Fitting an antibody to a helical surface of TerB

A surface that mixes aromatic and aliphatic side chains with polar ones poses two chemical problems at once: a binder has to cover the greasy groups closely, and it has to leave the polar groups with partners or with water. The target here, the tellurium resistance protein TerB from Pseudomonas, presents such a surface, and the binder is an antibody Fv. All structures and outcomes below are computational predictions rather than experimental measurements.

The target sequence is: MVSETSELLVTLDKLILSLKCTGKTGPAEFFAKKSIELQAGGTADAALQGLSTCIAIAQYGDFTFSEERLLEAVVEAAIRGRN

The starting heavy and light chains are: VH: QVQLVQSGAEVKKPGSSVKVSCKASGGSFRNNAYSWVRQAPGQGLEWMGGIFLPFGTANYAQKFQGRVTITADESTSTAYMELSSLRSEDTAVYYCARNNLKNNALEFWGQGTLVTVSS VL: DIVMTQSPDSLAVSLGERATINCKSSQSLLDSIRPEYRLAWYQQKPGQPPKLLIYWASTRASGVPDRFSGSGSGTDFTLTISSLQAEDVAVYYCQQTLGSTSTFGQGTKVEIK

The two are predicted to dock like this:
Amino acid sequence: MVSETSELLVTLDKLILSLKCTGKTGPAEFFAKKSIELQAGGTADAALQGLSTCIAIAQYGDFTFSEERLLEAVVEAAIRGRN
Amino acid sequence: QVQLVQSGAEVKKPGSSVKVSCKASGGSFRNNAYSWVRQAPGQGLEWMGGIFLPFGTANYAQKFQGRVTITADESTSTAYMELSSLRSEDTAVYYCARNNLKNNALEFWGQGTLVTVSS
Amino acid sequence: DIVMTQSPDSLAVSLGERATINCKSSQSLLDSIRPEYRLAWYQQKPGQPPKLLIYWASTRASGVPDRFSGSGSGTDFTLTISSLQAEDVAVYYCQQTLGSTSTFGQGTKVEIK
Repeated sequence: MVSETSELLVTLDKLILSLKCTGKTGPAEFFAKKSIELQAGGTADAALQGLSTCIAIAQYGDFTFSEERLLEAVVEAAIRGRN
Repeated sequence: QVQLVQSGAEVKKPGSSVKVSCKASGGSFRNNAYSWVRQAPGQGLEWMGGIFLPFGTANYAQKFQGRVTITADESTSTAYMELSSLRSEDTAVYYCARNNLKNNALEFWGQGTLVTVSS
Repeated sequence: DIVMTQSPDSLAVSLGERATINCKSSQSLLDSIRPEYRLAWYQQKPGQPPKLLIYWASTRASGVPDRFSGSGSGTDFTLTISSLQAEDVAVYYCQQTLGSTSTFGQGTKVEIK
């Protein structure tokens, strides 16, 4: 039903929305760019790789607890999508 | 190979500001994180702050909040650290470093910049 | 800020003997999202910038001799030099990289006995 890519995109959109609502414009734009790249054939693999390894940068975003949980779900979905 | 080359030593008066530069080469600049660490004579390492360029924001150690500004210029592949309201206890070697994005450890270090604050 | 405390402040060890440096954090360094401890070790020789030895508490950085090893979990971490060499005389620092800000331990000076 929902593909691994669709699940990743939905989770990523939730993260982007939360970041916008909490005023984290830089991080929101970063993940919005990744969402666009995932939907483009030429850049999807690079975006997937980037998302699967991005967890270490969370400290620079001052994320809320719920945003950290969403980021974890994004990373896990990206790892599954690579496989 | 990644290289970080810092600006030269500076002598400053109390109350002034200093801006140290750190030019990166040998890799992508814009998709990286950079940290600033200082070391007063005979003392240990003290993390001042860092920036992840894609986020466009910096985080600062509480001790330096309000006095330090960390920025970057993508067109010159250069990170900057500016420390204001200098005091004699700000005399130190200031290092820039590039974080490894997988683990946030400081993998590559600049040569250091001695800043001396004296009247 | 997460406080990092090293012990001892200085250590004298005979050539070829084991050196052990401890680092304790004021809170767990386990990443809430990934199963890694956000703890790094650095070596600094006089007049030089620090050099990364260990990350994720126990993973050796590229080019670091295998006599250097890291261990520990939670709040208690250890750097071990299994057979001290003359070139290992340095100050060693632990660093936490978990929080929104980072902190170093105060350093441990290692000398030849």

Numbering runs sequentially along each chain, without an antibody numbering scheme. In the starting model, CDR-H2 covers the aromatic part of the site. Heavy Phe55 lies among target Pro27, Phe30, Phe31, Ile57, Tyr60, Gly61 and Phe63, with heavy Phe52 and Pro54 alongside. Heavy Ala33 rests on target Tyr60, and heavy Asn99 hydrogen bonds to it. Target Gln59 forms hydrogen bonds with heavy Asn59, heavy Asn104 and the backbone of light Gly99, while light Ile33 meets target Ile55 and Glu72. Each variant is built on, and compared with, the best design so far, called the working design.

The first variant combines heavy S35N, heavy F52K and light G99N, and it is strongly disfavored by the calculation. Heavy Phe52 had covered target Phe30, Ile57 and Tyr60, heavy Ser35 had grazed that tyrosine, and light Gly99 had bonded to target Gln59. The variant has no reliable pose, so its contacts are unknown. A charged lysine plausibly suits this hydrophobic patch poorly, though the other substitutions may contribute.

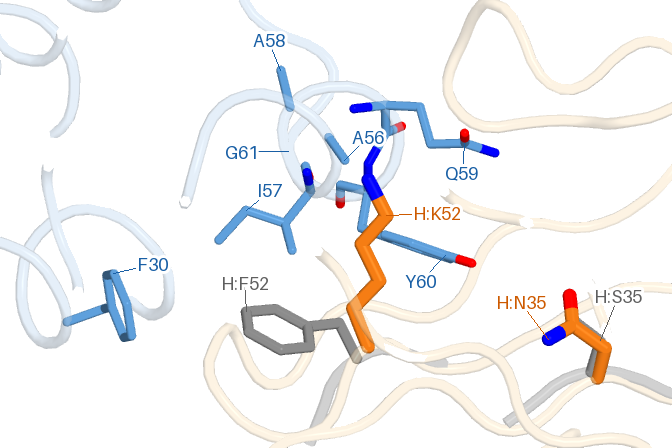
Heavy F52K and S35N are overlaid on the earlier pose near target Phe30, Ile57 and Tyr60, with old side chains gray, new ones orange and target residues blue. Throughout, dashed lines are the polar contacts of just the one model drawn; the text counts only contacts that most of the models share.

Heavy F55W, made alone, is also strongly disfavored. The phenylalanine had nestled between target Pro27, Ile57 and the surrounding aromatic rings, whereas the tryptophan variant cannot be placed with confidence. Both side chains are aromatic, which suggests that size and shape matter here as well as hydrophobicity.

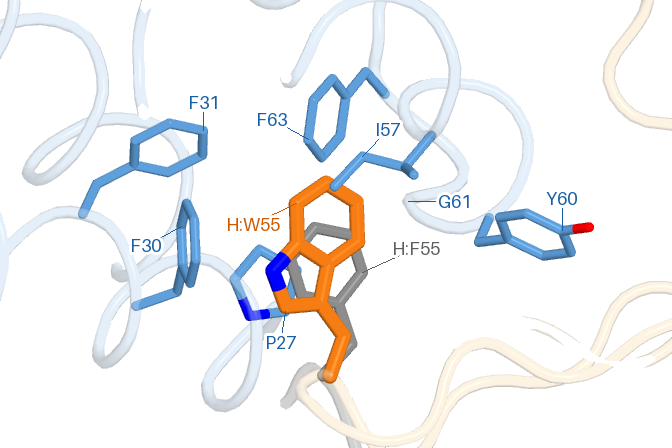
Heavy F55W is shown among target Pro27, Phe30, Phe31, Tyr60 and Phe63.

Next come heavy F55Q, heavy L101F and light R38N, which the calculation disfavors by a wide margin. Heavy Leu101 and light Arg38 had only brushed the surface around target Ala56, while heavy Phe55 had been deeply engaged. No dependable pose emerges. Trading that ring for a polar amide is a likely cause, but this variant does not isolate it.

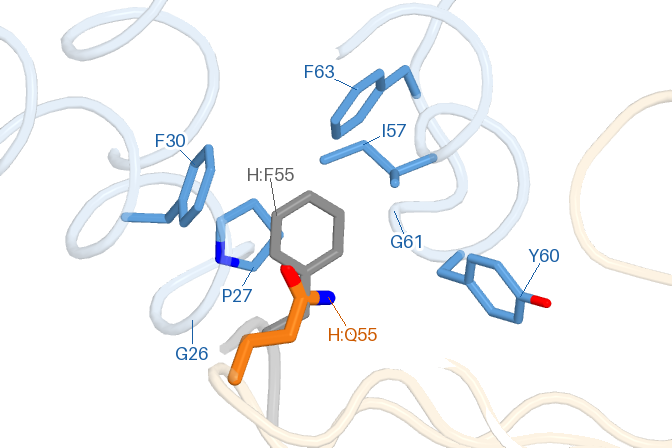
Heavy F55Q is overlaid on the earlier pose beside target Pro27, Phe30, Tyr60 and Phe63.

Heavy F55I with light I33R and R38L is heavily disfavored too. Isoleucine keeps heavy position 55 hydrophobic but lacks a flat face for the target's rings, and arginine brings a charge to where light Ile33 had leaned on target Ile55 and Glu72. Pairing with that glutamate is conceivable, but there is no trustworthy pose in which to look for it.

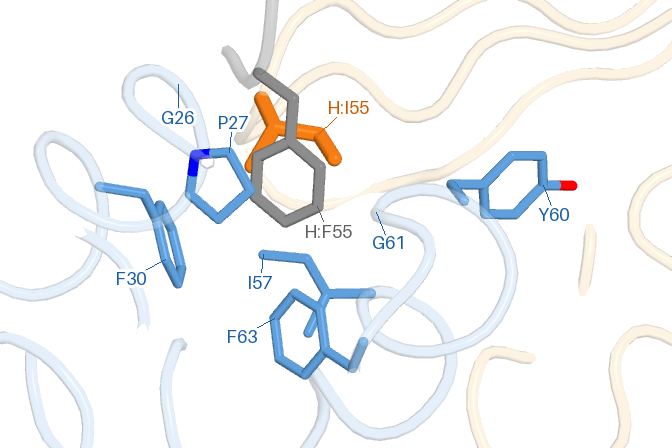
Heavy F55I appears with target Pro27, Phe30, Ile57, Tyr60 and Phe63.

The combination of heavy K102E, heavy N103L and light I33V is favored by the calculation. In CDR-H3, heavy Lys102 and Asn103 had only skimmed target Ala56. Now heavy Glu102 sits against target Thr53, while heavy Leu103 makes no lasting contact. Light Val33 keeps target Ile55 and Glu72 and adds Val75. Elsewhere, heavy Leu101 settles onto target Ile57, and heavy Asn104 loses its hydrogen bond to target Gln59. The loops may be seating more closely, though no single substitution can take the credit. All three enter the working design.

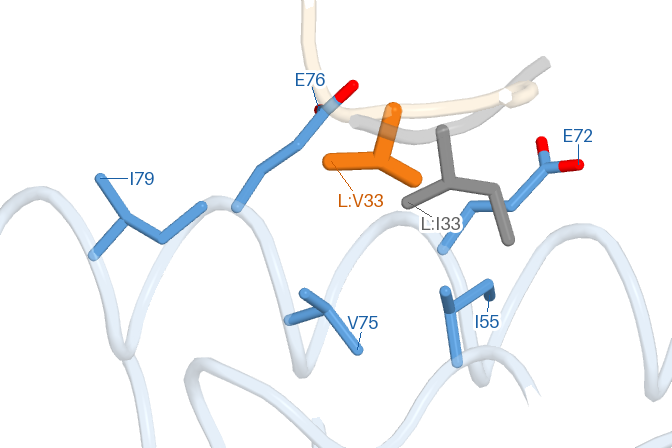
Light I33V is shown near target Ile55, Glu72 and Val75, with the old binder overlaid on the new pose.

On this background, heavy P54T, L101M and E102Y are sharply disfavored. The replaced residues had rested on target Phe30, Ile57 and Thr53, respectively, and the variant has no convincing pose. Losing proline's restraint on CDR-H2 could matter, as could reshaping two contacts in CDR-H3.

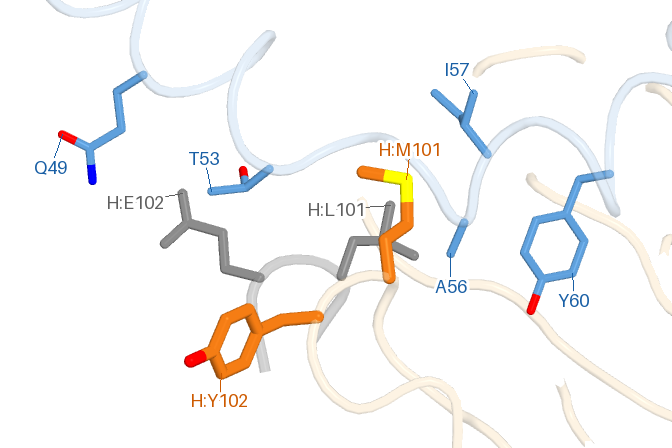
Heavy L101M and E102Y are drawn with target Thr53, Ala56, Ile57 and Tyr60.

Given heavy F52L, heavy L101S and light V33P, the calculation strongly disfavors the result. The ring over target Phe30, Ile57 and Tyr60 is gone, a small polar serine replaces the leucine on target Ile57, and proline constrains the loop facing target Ile55, Glu72 and Val75. With the new pose uncertain, lost hydrophobic coverage is only a reasonable guess.

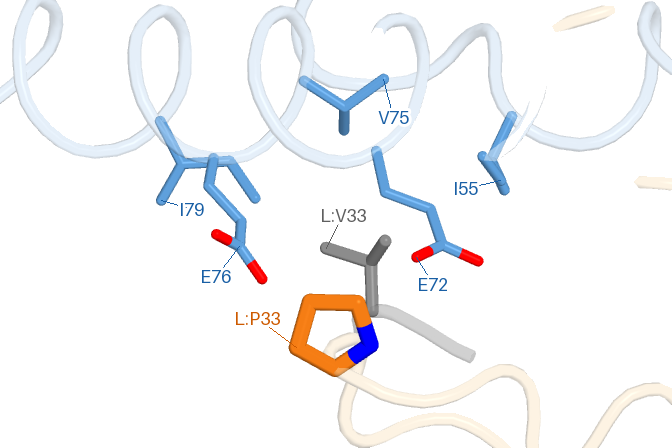
Light V33P is overlaid on the earlier pose near target Ile55, Glu72 and Val75.

Heavy F55I returns with heavy N104D and light R38G, and is again greatly disfavored. Heavy Asn104 and light Arg38 had made only glancing contact near target Ala56, and the new contacts cannot be assigned. Two variants now share the isoleucine and the outcome, which points toward the missing phenyl ring without proving it responsible.

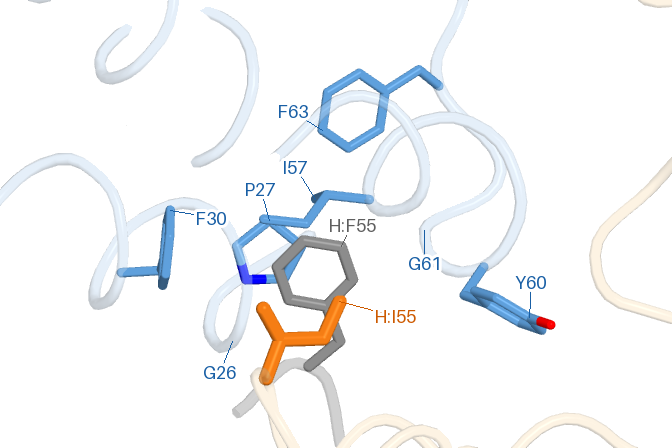
Heavy F55I is seen against target Pro27, Phe30, Tyr60 and Phe63.

Another variant carries heavy F55Q, heavy E102H and light R38Y, and the calculation disfavors it strongly. It alters both the aromatic contact of heavy Phe55 and the contact of heavy Glu102 with target Thr53, leaving no reliable pose. A tyrosine at light position 38, on the fringe of target Ile55 and Ala56, apparently cannot compensate.

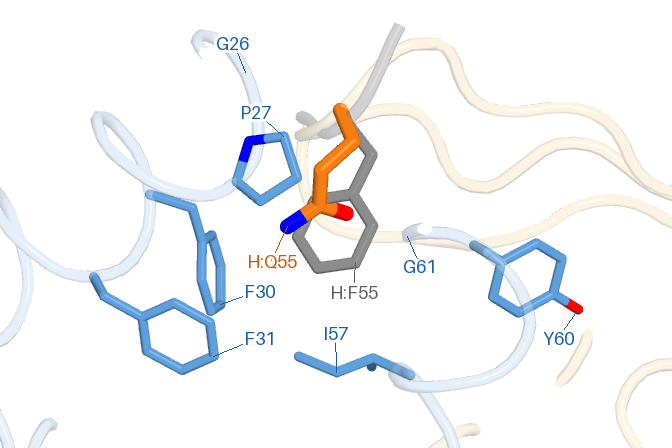
Heavy F55Q is overlaid on the earlier pose among target Pro27, Phe30, Phe31 and Tyr60.

Heavy R30S alone is essentially neutral. Neither arginine nor serine at this CDR-H1 position holds a contact with the target, which fits the lack of effect. The working design keeps its arginine.

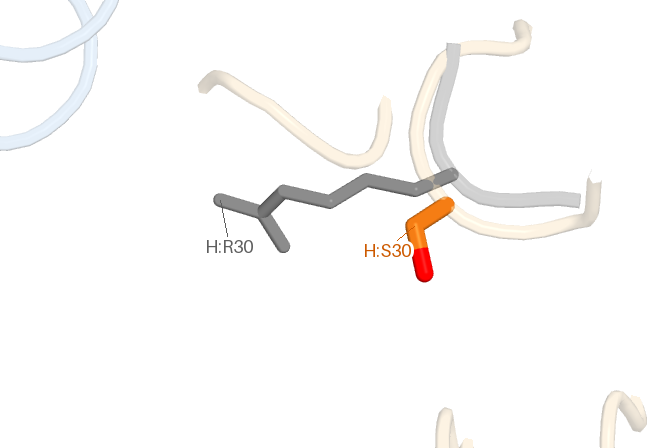
Heavy R30S is shown with no target residue near enough to draw.

Heavy P54N, heavy L101R and light V33I together are disfavored by a large margin. Heavy Pro54 and Leu101 had lain on target Phe30 and Ile57, and their polar replacements cannot be confidently located. The light substitution merely restores the starting residue beside target Ile55, so suspicion falls mainly on the heavy pair.

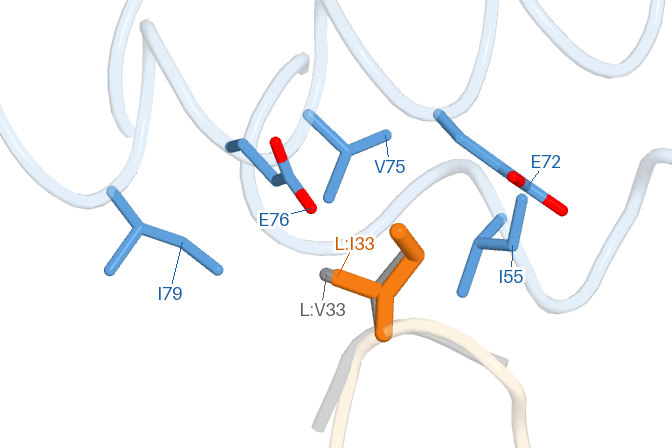
Light V33I appears beside target Ile55, Glu72 and Val75.

When heavy R30S is joined by heavy N31S and N99D, the calculation favors the variant. Heavy positions 30 and 31 have no persistent target contact before or after. Heavy Asn99 only grazes target Tyr60 in the working design, whereas Asp99 hydrogen bonds to it. A carboxylate is a good acceptor for a tyrosine hydroxyl, and R30S alone changed little, so the aspartate is a plausible source of the gain, although N31S may contribute. All three substitutions are carried forward.

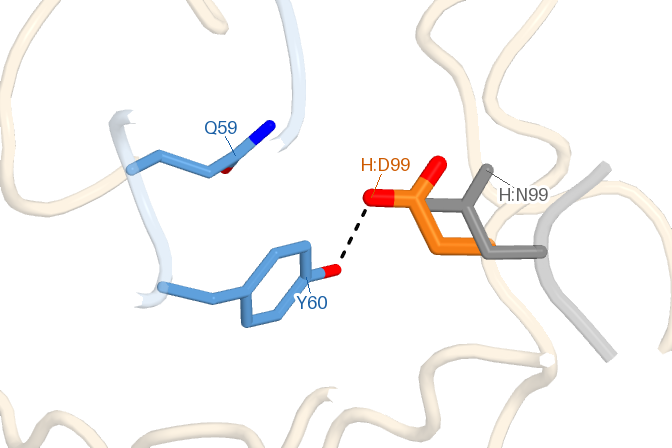
Heavy N99D is drawn with target Gln59 and Tyr60.

Heavy I51W, heavy F55W and light V33R make a strongly disfavored set. Heavy Ile51 had scarcely reached target Tyr60, heavy Phe55 had filled the aromatic patch, and light Val33 had met target Ile55, Glu72, Val75 and Glu76. No credible pose remains. The earlier result for F55W alone suggests that it could be enough to explain this one.

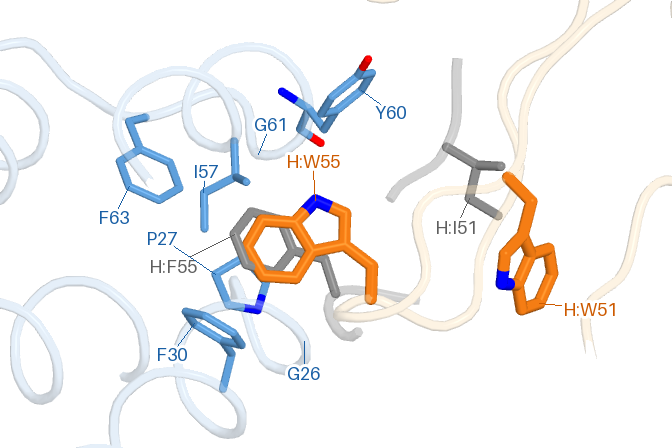
Heavy F55W and I51W are shown near target Phe30, Ile57, Tyr60 and Phe63.

Heavy N104Q is neither favored nor disfavored. Asparagine lightly touches target Ala56 and Gln59, and glutamine lightly touches only the alanine. The longer amide seems to find no new partner, and the substitution is not kept.

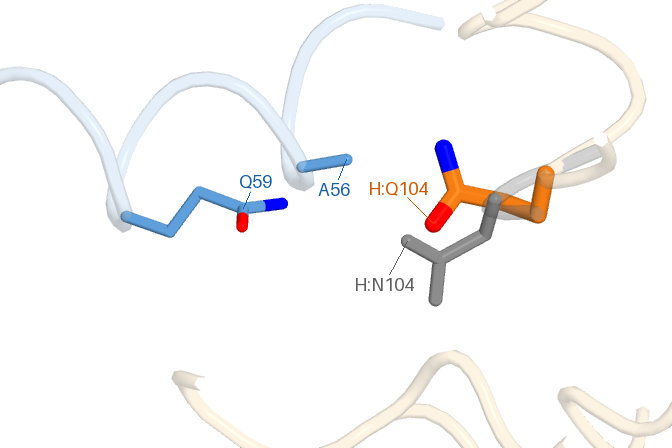
Heavy N104Q appears with target Ala56 and Gln59.

Light E36I, a single substitution in CDR-L1, is favored by the calculation and joins the working design. Neither the glutamate nor the isoleucine makes a sustained contact with the target, so the contacts do not explain the gain.

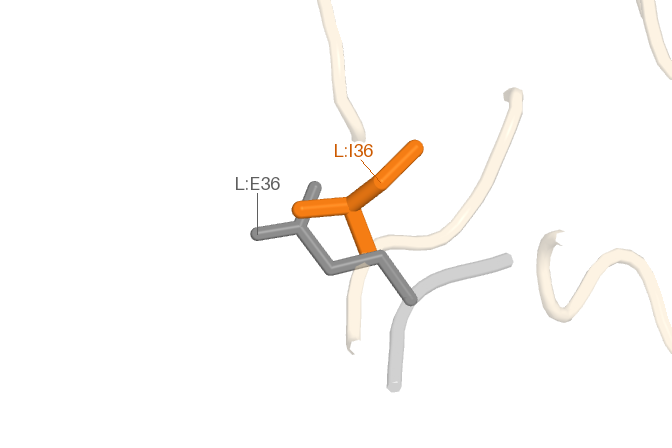
Light E36I is shown with no target residue within drawing range.

The best design overall thus carries heavy R30S, N31S, N99D, K102E and N103L, with light I33V and E36I. The calculation strongly favors it over the start, and its predicted interface is moderately confident.

Its sequence is: VH: QVQLVQSGAEVKKPGSSVKVSCKASGGSFSSNAYSWVRQAPGQGLEWMGGIFLPFGTANYAQKFQGRVTITADESTSTAYMELSSLRSEDTAVYYCARDNLELNALEFWGQGTLVTVSS VL: DIVMTQSPDSLAVSLGERATINCKSSQSLLDSVRPIYRLAWYQQKPGQPPKLLIYWASTRASGVPDRFSGSGSGTDFTLTISSLQAEDVAVYYCQQTLGSTSTFGQGTKVEIK

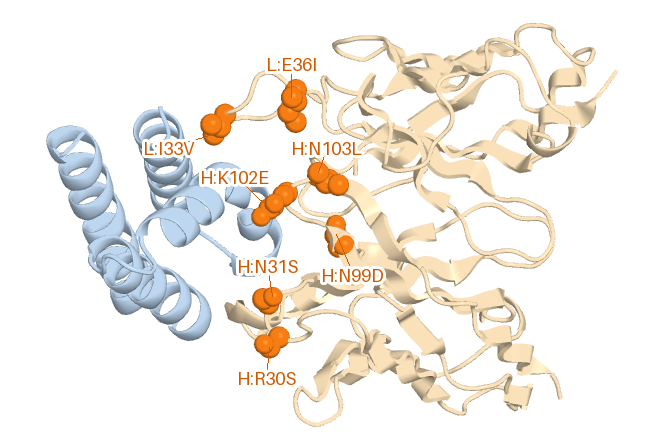
The whole final complex has the target in pale blue and the binder in pale orange, with side chains that differ from the start as orange spheres.

The predictions favor a binder that keeps a closely fitted hydrophobic center. Heavy Phe55 lies against target Pro27, Phe30, Ile57, Tyr60, Gly61 and Phe63, supported by heavy Phe52, Pro54, Ala33 and Leu101. Every variant with tryptophan, isoleucine or glutamine at heavy position 55 is disfavored. So is every variant that changes heavy position 52, 54 or 101, although those changes occur only in combinations. At light position 33, a compact aliphatic residue such as valine appears to suit target Ile55 and Glu72, and light Arg38 is retained against target Ala56.

Around that center, the predictions favor polar partners. In the final model, heavy Glu102 hydrogen bonds to target Thr53, heavy Thr57 and Asn59 to the backbone of target Tyr60 and Gln59, and light Ser32 to target Glu72. Heavy Asp99 belongs to a favored set, though its bond to target Tyr60 is not among the final model's main contacts. The calculation points toward preserving the phenyl rings of CDR-H2 and adjusting the periphery, while avoiding extra bulk or polarity in the hydrophobic center and arginine or proline at light position 33.